The target is a LytTR family DNA-binding domain-containing protein from Telluribacter.

Target sequence: MHLYPSVSTPKVPSVHVGAHTHVNPNTIVRMVALRNYTQLFFTDRKSFIVSRTLKYLEETLQPYGNFVRINRHESVNELYVKKCLKSGVVILRDESRIVPSRRRAKKTFEYFNGVQRLY

Starting minibinder sequence: MSEVQELMAIARRYMGRALRIRNPEDRRFIVDQGNIVLKMLRELRDGKVKDPEERRRMIEFIRSALRDIRMLLEEAEAAQ

Folding the sequences together gives this model.
Amino acid sequence: MHLYPSVSTPKVPSVHVGAHTHVNPNTIVRMVALRNYTQLFFTDRKSFIVSRTLKYLEETLQPYGNFVRINRHESVNELYVKKCLKSGVVILRDESRIVPSRRRAKKTFEYFNGVQRLY
Amino acid sequence: MSEVQELMAIARRYMGRALRIRNPEDRRFIVDQGNIVLKMLRELRDGKVKDPEERRRMIEFIRSALRDIRMLLEEAEAAQ
Repeated sequence: MHLYPSVSTPKVPSVHVGAHTHVNPNTIVRMVALRNYTQLFFTDRKSFIVSRTLKYLEETLQPYGNFVRINRHESVNELYVKKCLKSGVVILRDESRIVPSRRRAKKTFEYFNGVQRLY
Repeated sequence: MSEVQELMAIARRYMGRALRIRNPEDRRFIVDQGNIVLKMLRELRDGKVKDPEERRRMIEFIRSALRDIRMLLEEAEAAQ
């Protein structure tokens, strides 16, 4: 099952995320949007801002990792999700909490617990 | 001086420091970050963000970004 973080491999290519910067997608913890800007948070470097929308980054990163939209402003890398509560609140491995939008709460819970329905 | 004007002054001071960074990749990265922050601050100054909650989130976003820029400056300055 791949709902828990696996040891990332060095073979994941660096991806251009904006600001003339390439990053390893496995190091991105979450992405937080504000208007036309997105702040990227990492395990191994300081956060920074790019002039790209959250949607654009989700599409760019889709081939390289599982980034899940939690609300209008935030997407998380599944690798760093510790658990998802019945309410849909996502708890990251650093214990920070991300509250889903009302319309996403059930879907968020089902996504992070959907593997439980598989054999 | 308004909160936006104070943050703009901080961002401008960081930009002045960034221009003196000798490593061209560090300089380019930090300057690019500062320009984004200044663009956001100009939007706030010019009244383009009318929703008070969005303004609050944007200011918190800017404060976080300026802290990161400060740390990047300190690291790059120490390396030279």

All structures and binding outcomes described here came from computation, and none was measured.

The first design carried Met71Arg, and the predicted verdict was neutral. Met71, on the binder's third helix, lay against the target's Lys46, and arginine did the same. Both side chains are long and flexible, which probably let either rest along the lysine, with no evident cost from the added positive charge. The starting design remained the running best.

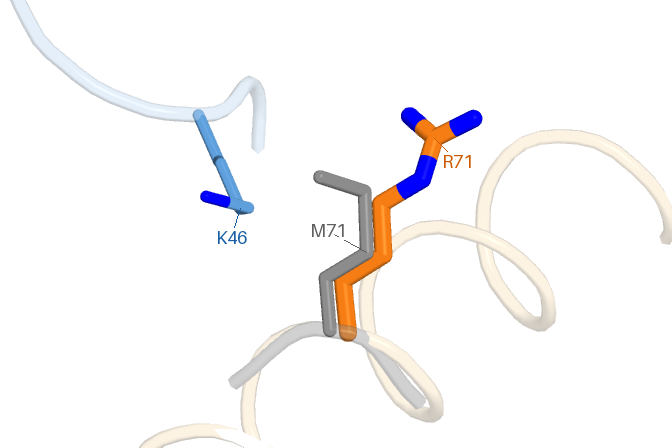
Met71Arg beside the target's Lys46, with the old side chain in gray, the new one in orange and the target's residues in blue. Only one of the repeated predictions is pictured each time, with dashes for its possible hydrogen bonds; some don't hold up in repeat predictions, and the text doesn't count them.

When the binder was modified through Gln33Val, its predicted affinity fell sharply. From the second helix, Gln33 had touched the target's strand residues Phe48 and Ile49 and formed a hydrogen bond with the backbone of Ile49. The valine variant could not be placed reliably on the target, so its contacts are unknown. A short, branched, nonpolar side chain presumably could not reproduce glutamine's fit against the strand. The edit was dropped.

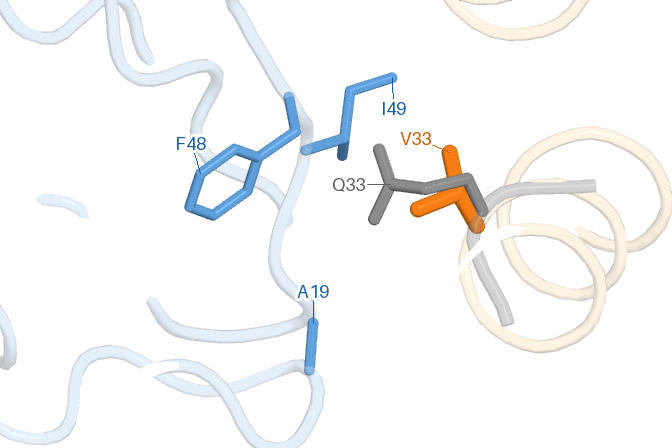
Gln33Val with the target's Ala19, Phe48 and Ile49.

With Glu75Ala, the binder was predicted to hold the target about as firmly as before. Glu75, late in the third helix, had formed a salt bridge with the target's Lys46, whereas alanine made no lasting contact. Exposed charges are already well solvated by water, which may explain why this pair was worth so little. The running best was unchanged.

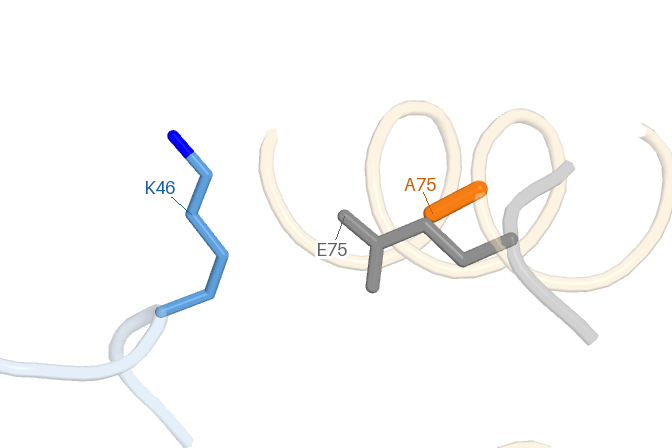
Glu75Ala with the target's Lys46.

Lys39Glu was evaluated next, and its computed effect on binding was neutral. Lys39, on the binder's second helix, only grazed the target's Tyr37. Glutamate settled against that tyrosine and made a hydrogen bond to it, but a new bond largely replaces one with water and need not bring a net benefit. The edit was not kept.

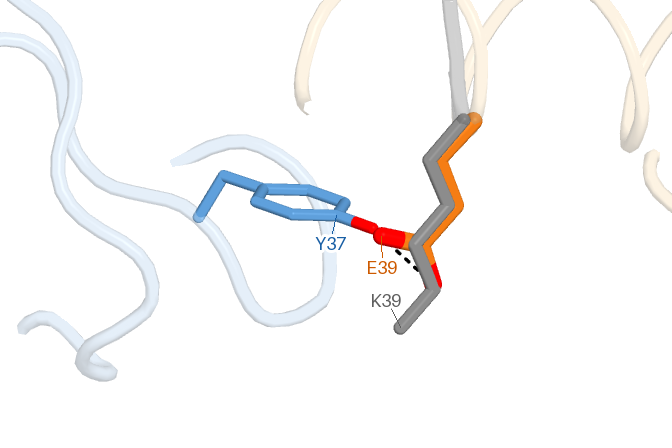
Lys39Glu with the target's Tyr37.

The modelled interaction of the Lys39Asp variant kept roughly the strength of the running best. Aspartate, like the original lysine, hardly reached the target's Tyr37, and the binder's Glu43 lost its hydrogen bond to that residue. With a positive side chain and two negative ones faring alike, position 39 appeared to be peripheral. Lysine stayed.

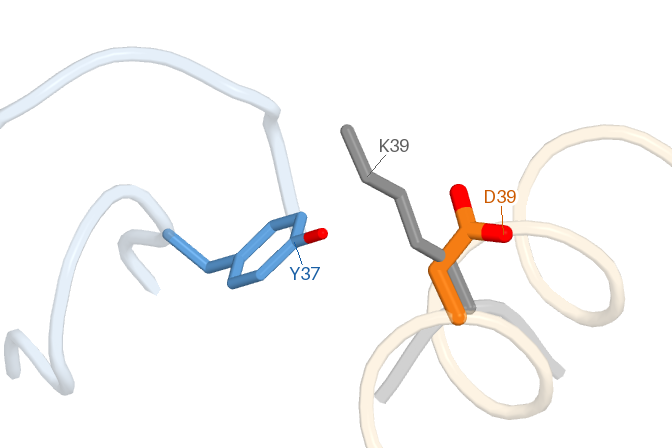
Lys39Asp with the target's Tyr37.

For Val49Ser, the computed verdict was neutral. The binder's Val49, in the loop between the second and third helices, had leaned on the target's Arg35, which the smaller serine only brushed. Elsewhere, the binder's Asp68 gained a hydrogen bond to the target's Gln39. Either the changes offset each other or neither mattered much, and the edit was not carried forward.

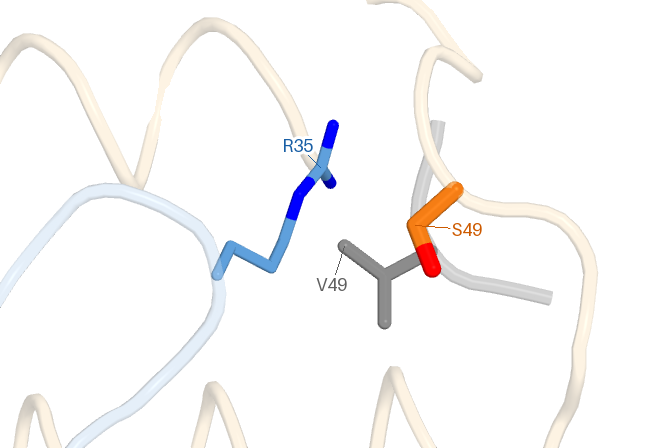
Val49Ser with the target's Arg35.

Through Leu72Gln, the binder's predicted affinity rose. Leu72, on the third helix, had made no stable contact with the target. Glutamine lay along the target's Lys46 and hydrogen-bonded to the backbone of Ser47, as an amide can do where a loop leaves its backbone exposed.

Other contacts shifted too. The binder's Asp68 gained a hydrogen bond to the target's Gln39 and packed against its Ser47. The binder's Arg28 and Glu43 lost their hydrogen bonds to the target's His20 and Tyr37, respectively, and its Val49 came away from the target's Arg35. The gain may therefore have reflected a resettling of this particular interface as much as the one new bond at position 72. This design became the running best.

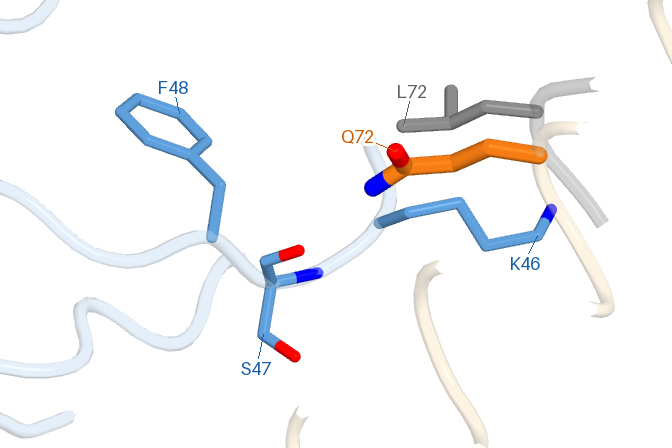
Leu72Gln with the target's Lys46, Ser47 and Phe48.

With Met40Phe added, the binder was predicted to hold the target more firmly. Met40, on the second helix, had touched only the target's Tyr37, while phenylalanine reached Leu34 and Arg35 as well. A broad, rigid ring suits a surface made of a leucine, a tyrosine and the hydrocarbon stem of an arginine, and it likely buried more of that patch. The binder's Ala65 lost contact with the target's Ile49, apparently a smaller matter. The running best now carried Met40Phe/Leu72Gln.

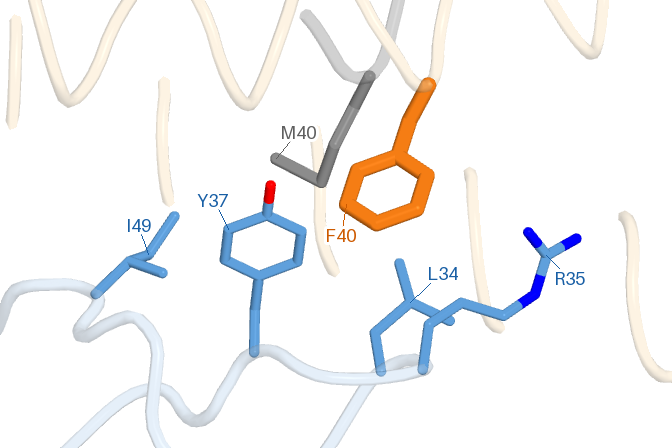
Met40Phe with the target's Leu34, Arg35, Tyr37 and Ile49.

Met71Glu was then assessed, and the predicted call was neutral. Glutamate preserved methionine's contact with the target's Lys46 and added a salt bridge to it, but the binder's Glu75 lost its own bridge to the same lysine. In effect, the lysine changed partners. Since arginine had also made little difference, charge at position 71 seemed unimportant, and methionine was retained.

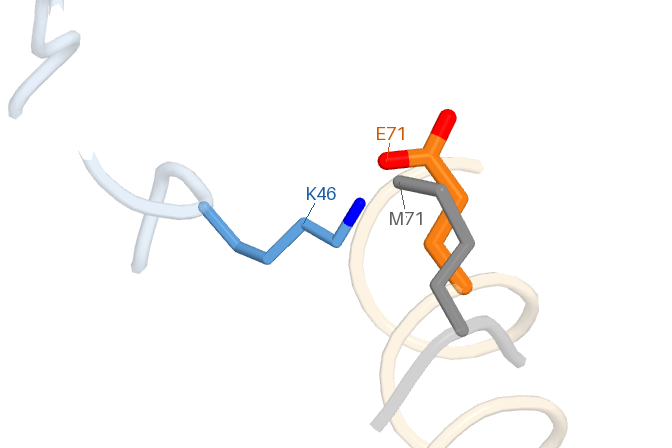
Met71Glu with the target's Lys46.

The modelled interaction of the Gln33Tyr variant lost a great deal of strength against the running best. Like glutamine, tyrosine touched the target's Ile49 and hydrogen-bonded to its backbone, so the local contacts did not explain the loss. Elsewhere, the binder's Phe29 left the target's Phe48, its Asp68 stopped packing against the target's Ser47, and its Glu75 lost the salt bridge to the target's Lys46. The bulky ring may have made its bond only by disturbing the wider fit. The edit was rejected.

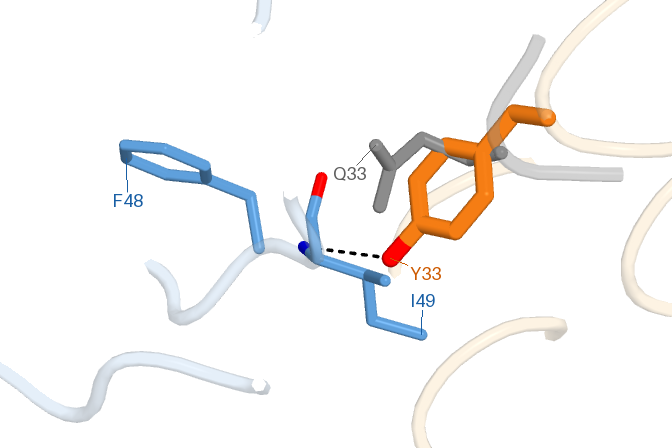
Gln33Tyr with the target's Phe48 and Ile49.

For Phe29Glu, the predicted verdict was a large loss. Phe29, on the binder's second helix, had rested on the target's Ala19 and Phe48, while glutamate found no consistent partner. Those two target side chains are nonpolar and offer a carboxylate nothing to replace its surrounding water, so the edit probably removed an important hydrophobic anchor. Phenylalanine stayed.

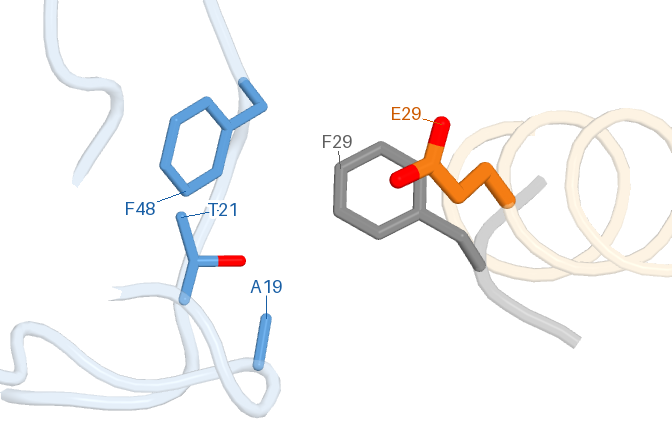
Phe29Glu with the target's Ala19, Thr21 and Phe48.

With the change Asp68Ser, predicted affinity rose. Asp68, on the binder's third helix, had packed against the target's Ser47 and hydrogen-bonded to both Ser47 and Gln39. Serine gave up the bond to Gln39 and engaged the target's Ser47 through its backbone as well as its side chain. The model also gained contacts from the binder's Ala65 to the target's Ile49 and from the binder's Gln72 to the target's Lys46.

A hydroxyl can both donate and accept hydrogen bonds, and it is easier to bury than a carboxylate. The small, uncharged residue may thus have let the helix sit more snugly. The running best became Met40Phe/Asp68Ser/Leu72Gln.

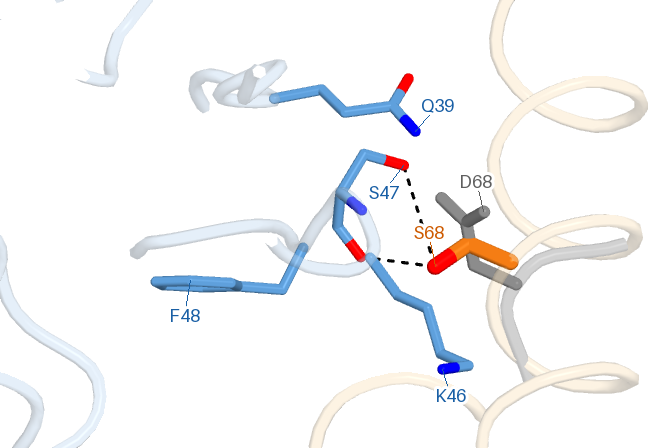
Asp68Ser with the target's Gln39, Lys46, Ser47 and Phe48.

With Gln72Leu, which restored the original residue, the binder was expected to hold the target about as firmly as the running best did. Leucine now touched the target's Lys46 but could not bond to the backbone of Ser47. The binder's Ala65 and Glu75 also lost their respective contacts with the target's Ile49 and Lys46.

The earlier advantage of glutamine thus did not reappear in this background. One possible reason is that the binder's Ser68 now secured the backbone of the same target residue, although Phe40 had also arrived in the meantime. Gln72 was kept.

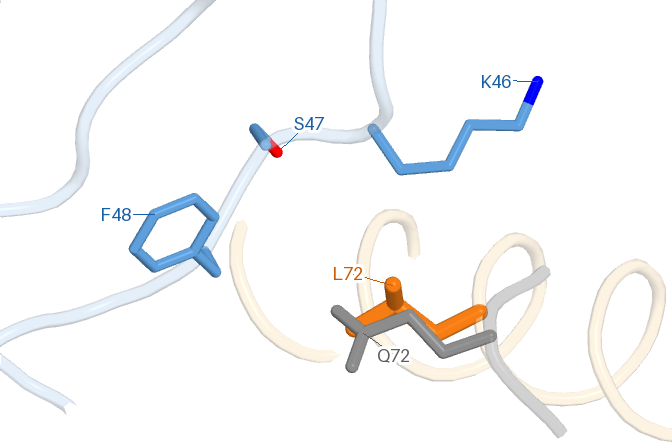
Gln72Leu with the target's Lys46, Ser47 and Phe48.

Gln72Thr was evaluated, and the computed call was neutral. The short threonine scarcely met the target's Lys46 and lacked glutamine's bond to the Ser47 backbone. The binder's Ser64 traded a hydrogen bond with the target's Gln39 for contact with its Phe41, and the binder's Phe61 left the target's Ala33. The interface seemed able to absorb these adjustments, and the running best stood.

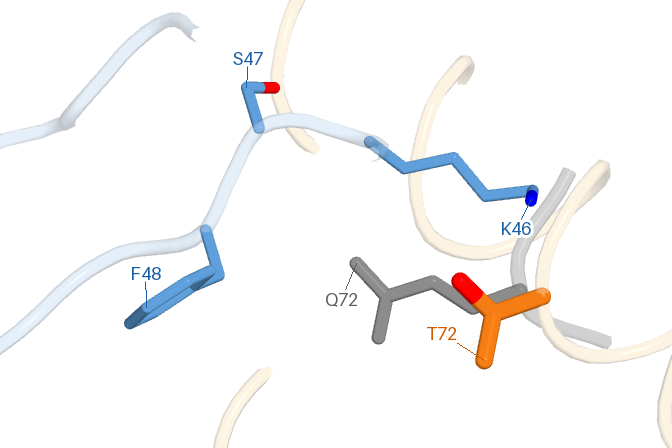
Gln72Thr with the target's Lys46, Ser47 and Phe48.

The Gln72Asn variant kept about the predicted strength of the running best. Asparagine carries the same amide on a chain one carbon shorter, and it touched the target's Lys46 without bonding to the backbone of Ser47. Three replacements had now given up that bond at no clear cost, suggesting that it was dispensable in this background. Glutamine remained.

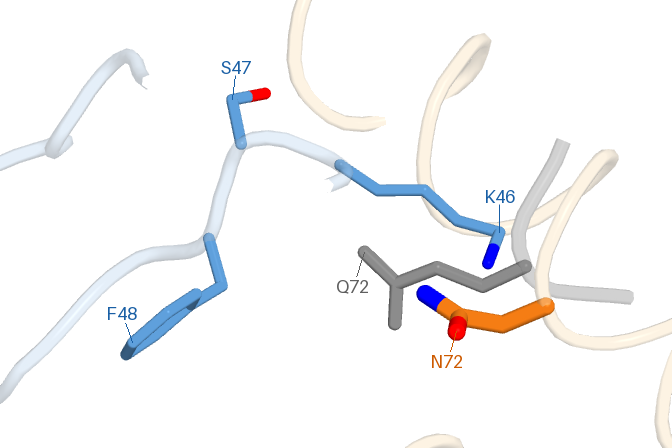
Gln72Asn with the target's Lys46, Ser47 and Phe48.

For Glu43Leu, the modelled verdict was neutral. Glu43, on the binder's second helix, had formed a salt bridge with the target's Arg35, and leucine made only glancing contact there. The binder's Lys39 no longer sat near the like charge of that arginine and gained a hydrogen bond to the target's Tyr37, while the binder's Phe61 lost contact with the target's Val32 and Ala33. Relief of repulsion may have offset the missing bridge, and the binder's Glu54 still paired with the arginine. The edit was not adopted.

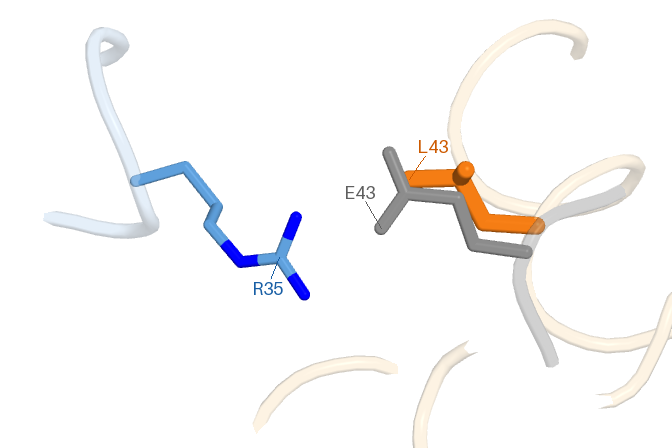
Glu43Leu with the target's Arg35.

On modifying the binder through Gln33Leu, predicted affinity dropped steeply. Gln33 had touched the target's Phe48 and hydrogen-bonded to the backbone of Ile49, whereas the leucine variant yielded no trustworthy binding arrangement. Leucine is close to glutamine in size but has no polar group. Together with the valine and tyrosine results, this suggested that the site needs both a hydrogen-bonding tip and a slender shape. The edit was discarded.

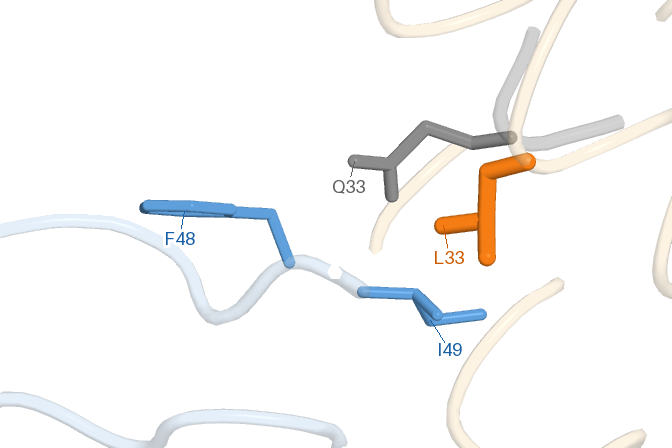
Gln33Leu, laid onto the earlier design's pose, with the target's Phe48 and Ile49.

The best design overall was Met40Phe/Asp68Ser/Leu72Gln. It was predicted to bind far better than the starting design, and its interface was modelled with confidence.

Final minibinder sequence: MSEVQELMAIARRYMGRALRIRNPEDRRFIVDQGNIVLKFLRELRDGKVKDPEERRRMIEFIRSALRSIRMQLEEAEAAQ

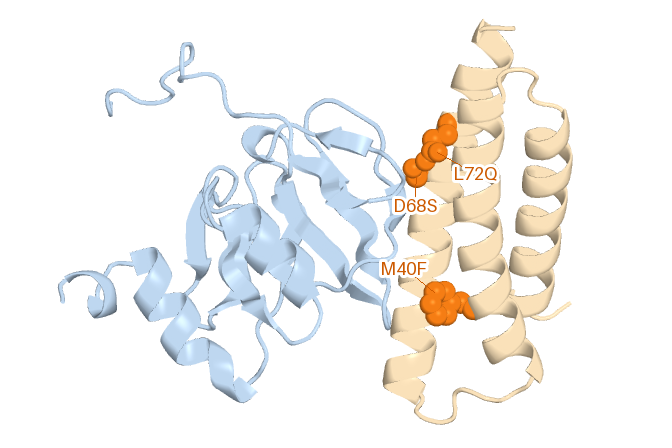
The whole final complex, with the target in pale blue, the binder in pale orange and the side chains that differ from the start as orange spheres.

The predictions favored a binder that covers this target's nonpolar patches and meets its exposed backbone with well-fitted, uncharged polar groups. On the binder's second helix, that meant phenylalanine at 29 against the target's Ala19 and Phe48, glutamine at 33 bonding to the backbone of the target's Ile49, and phenylalanine at 40 across the target's Leu34, Arg35 and Tyr37. On the third helix, it meant a small serine at 68 beside the target's Ser47. Glutamine at 72 helped when introduced but was later replaceable. The binder's Ile36, Glu54, Arg57, Met58, Phe61, Ser64 and Ala65 also met the target in the final model, but they were never edited, so their importance remained untested.

The changes to avoid, by these predictions, were replacing the ring at binder position 29 with an acidic side chain and putting a nonpolar or bulky residue at 33. Binder positions 39, 43, 49, 71 and 75 tolerated the edits tried, and adding or removing a single salt bridge to the target's Arg35 or Lys46 made little computed difference.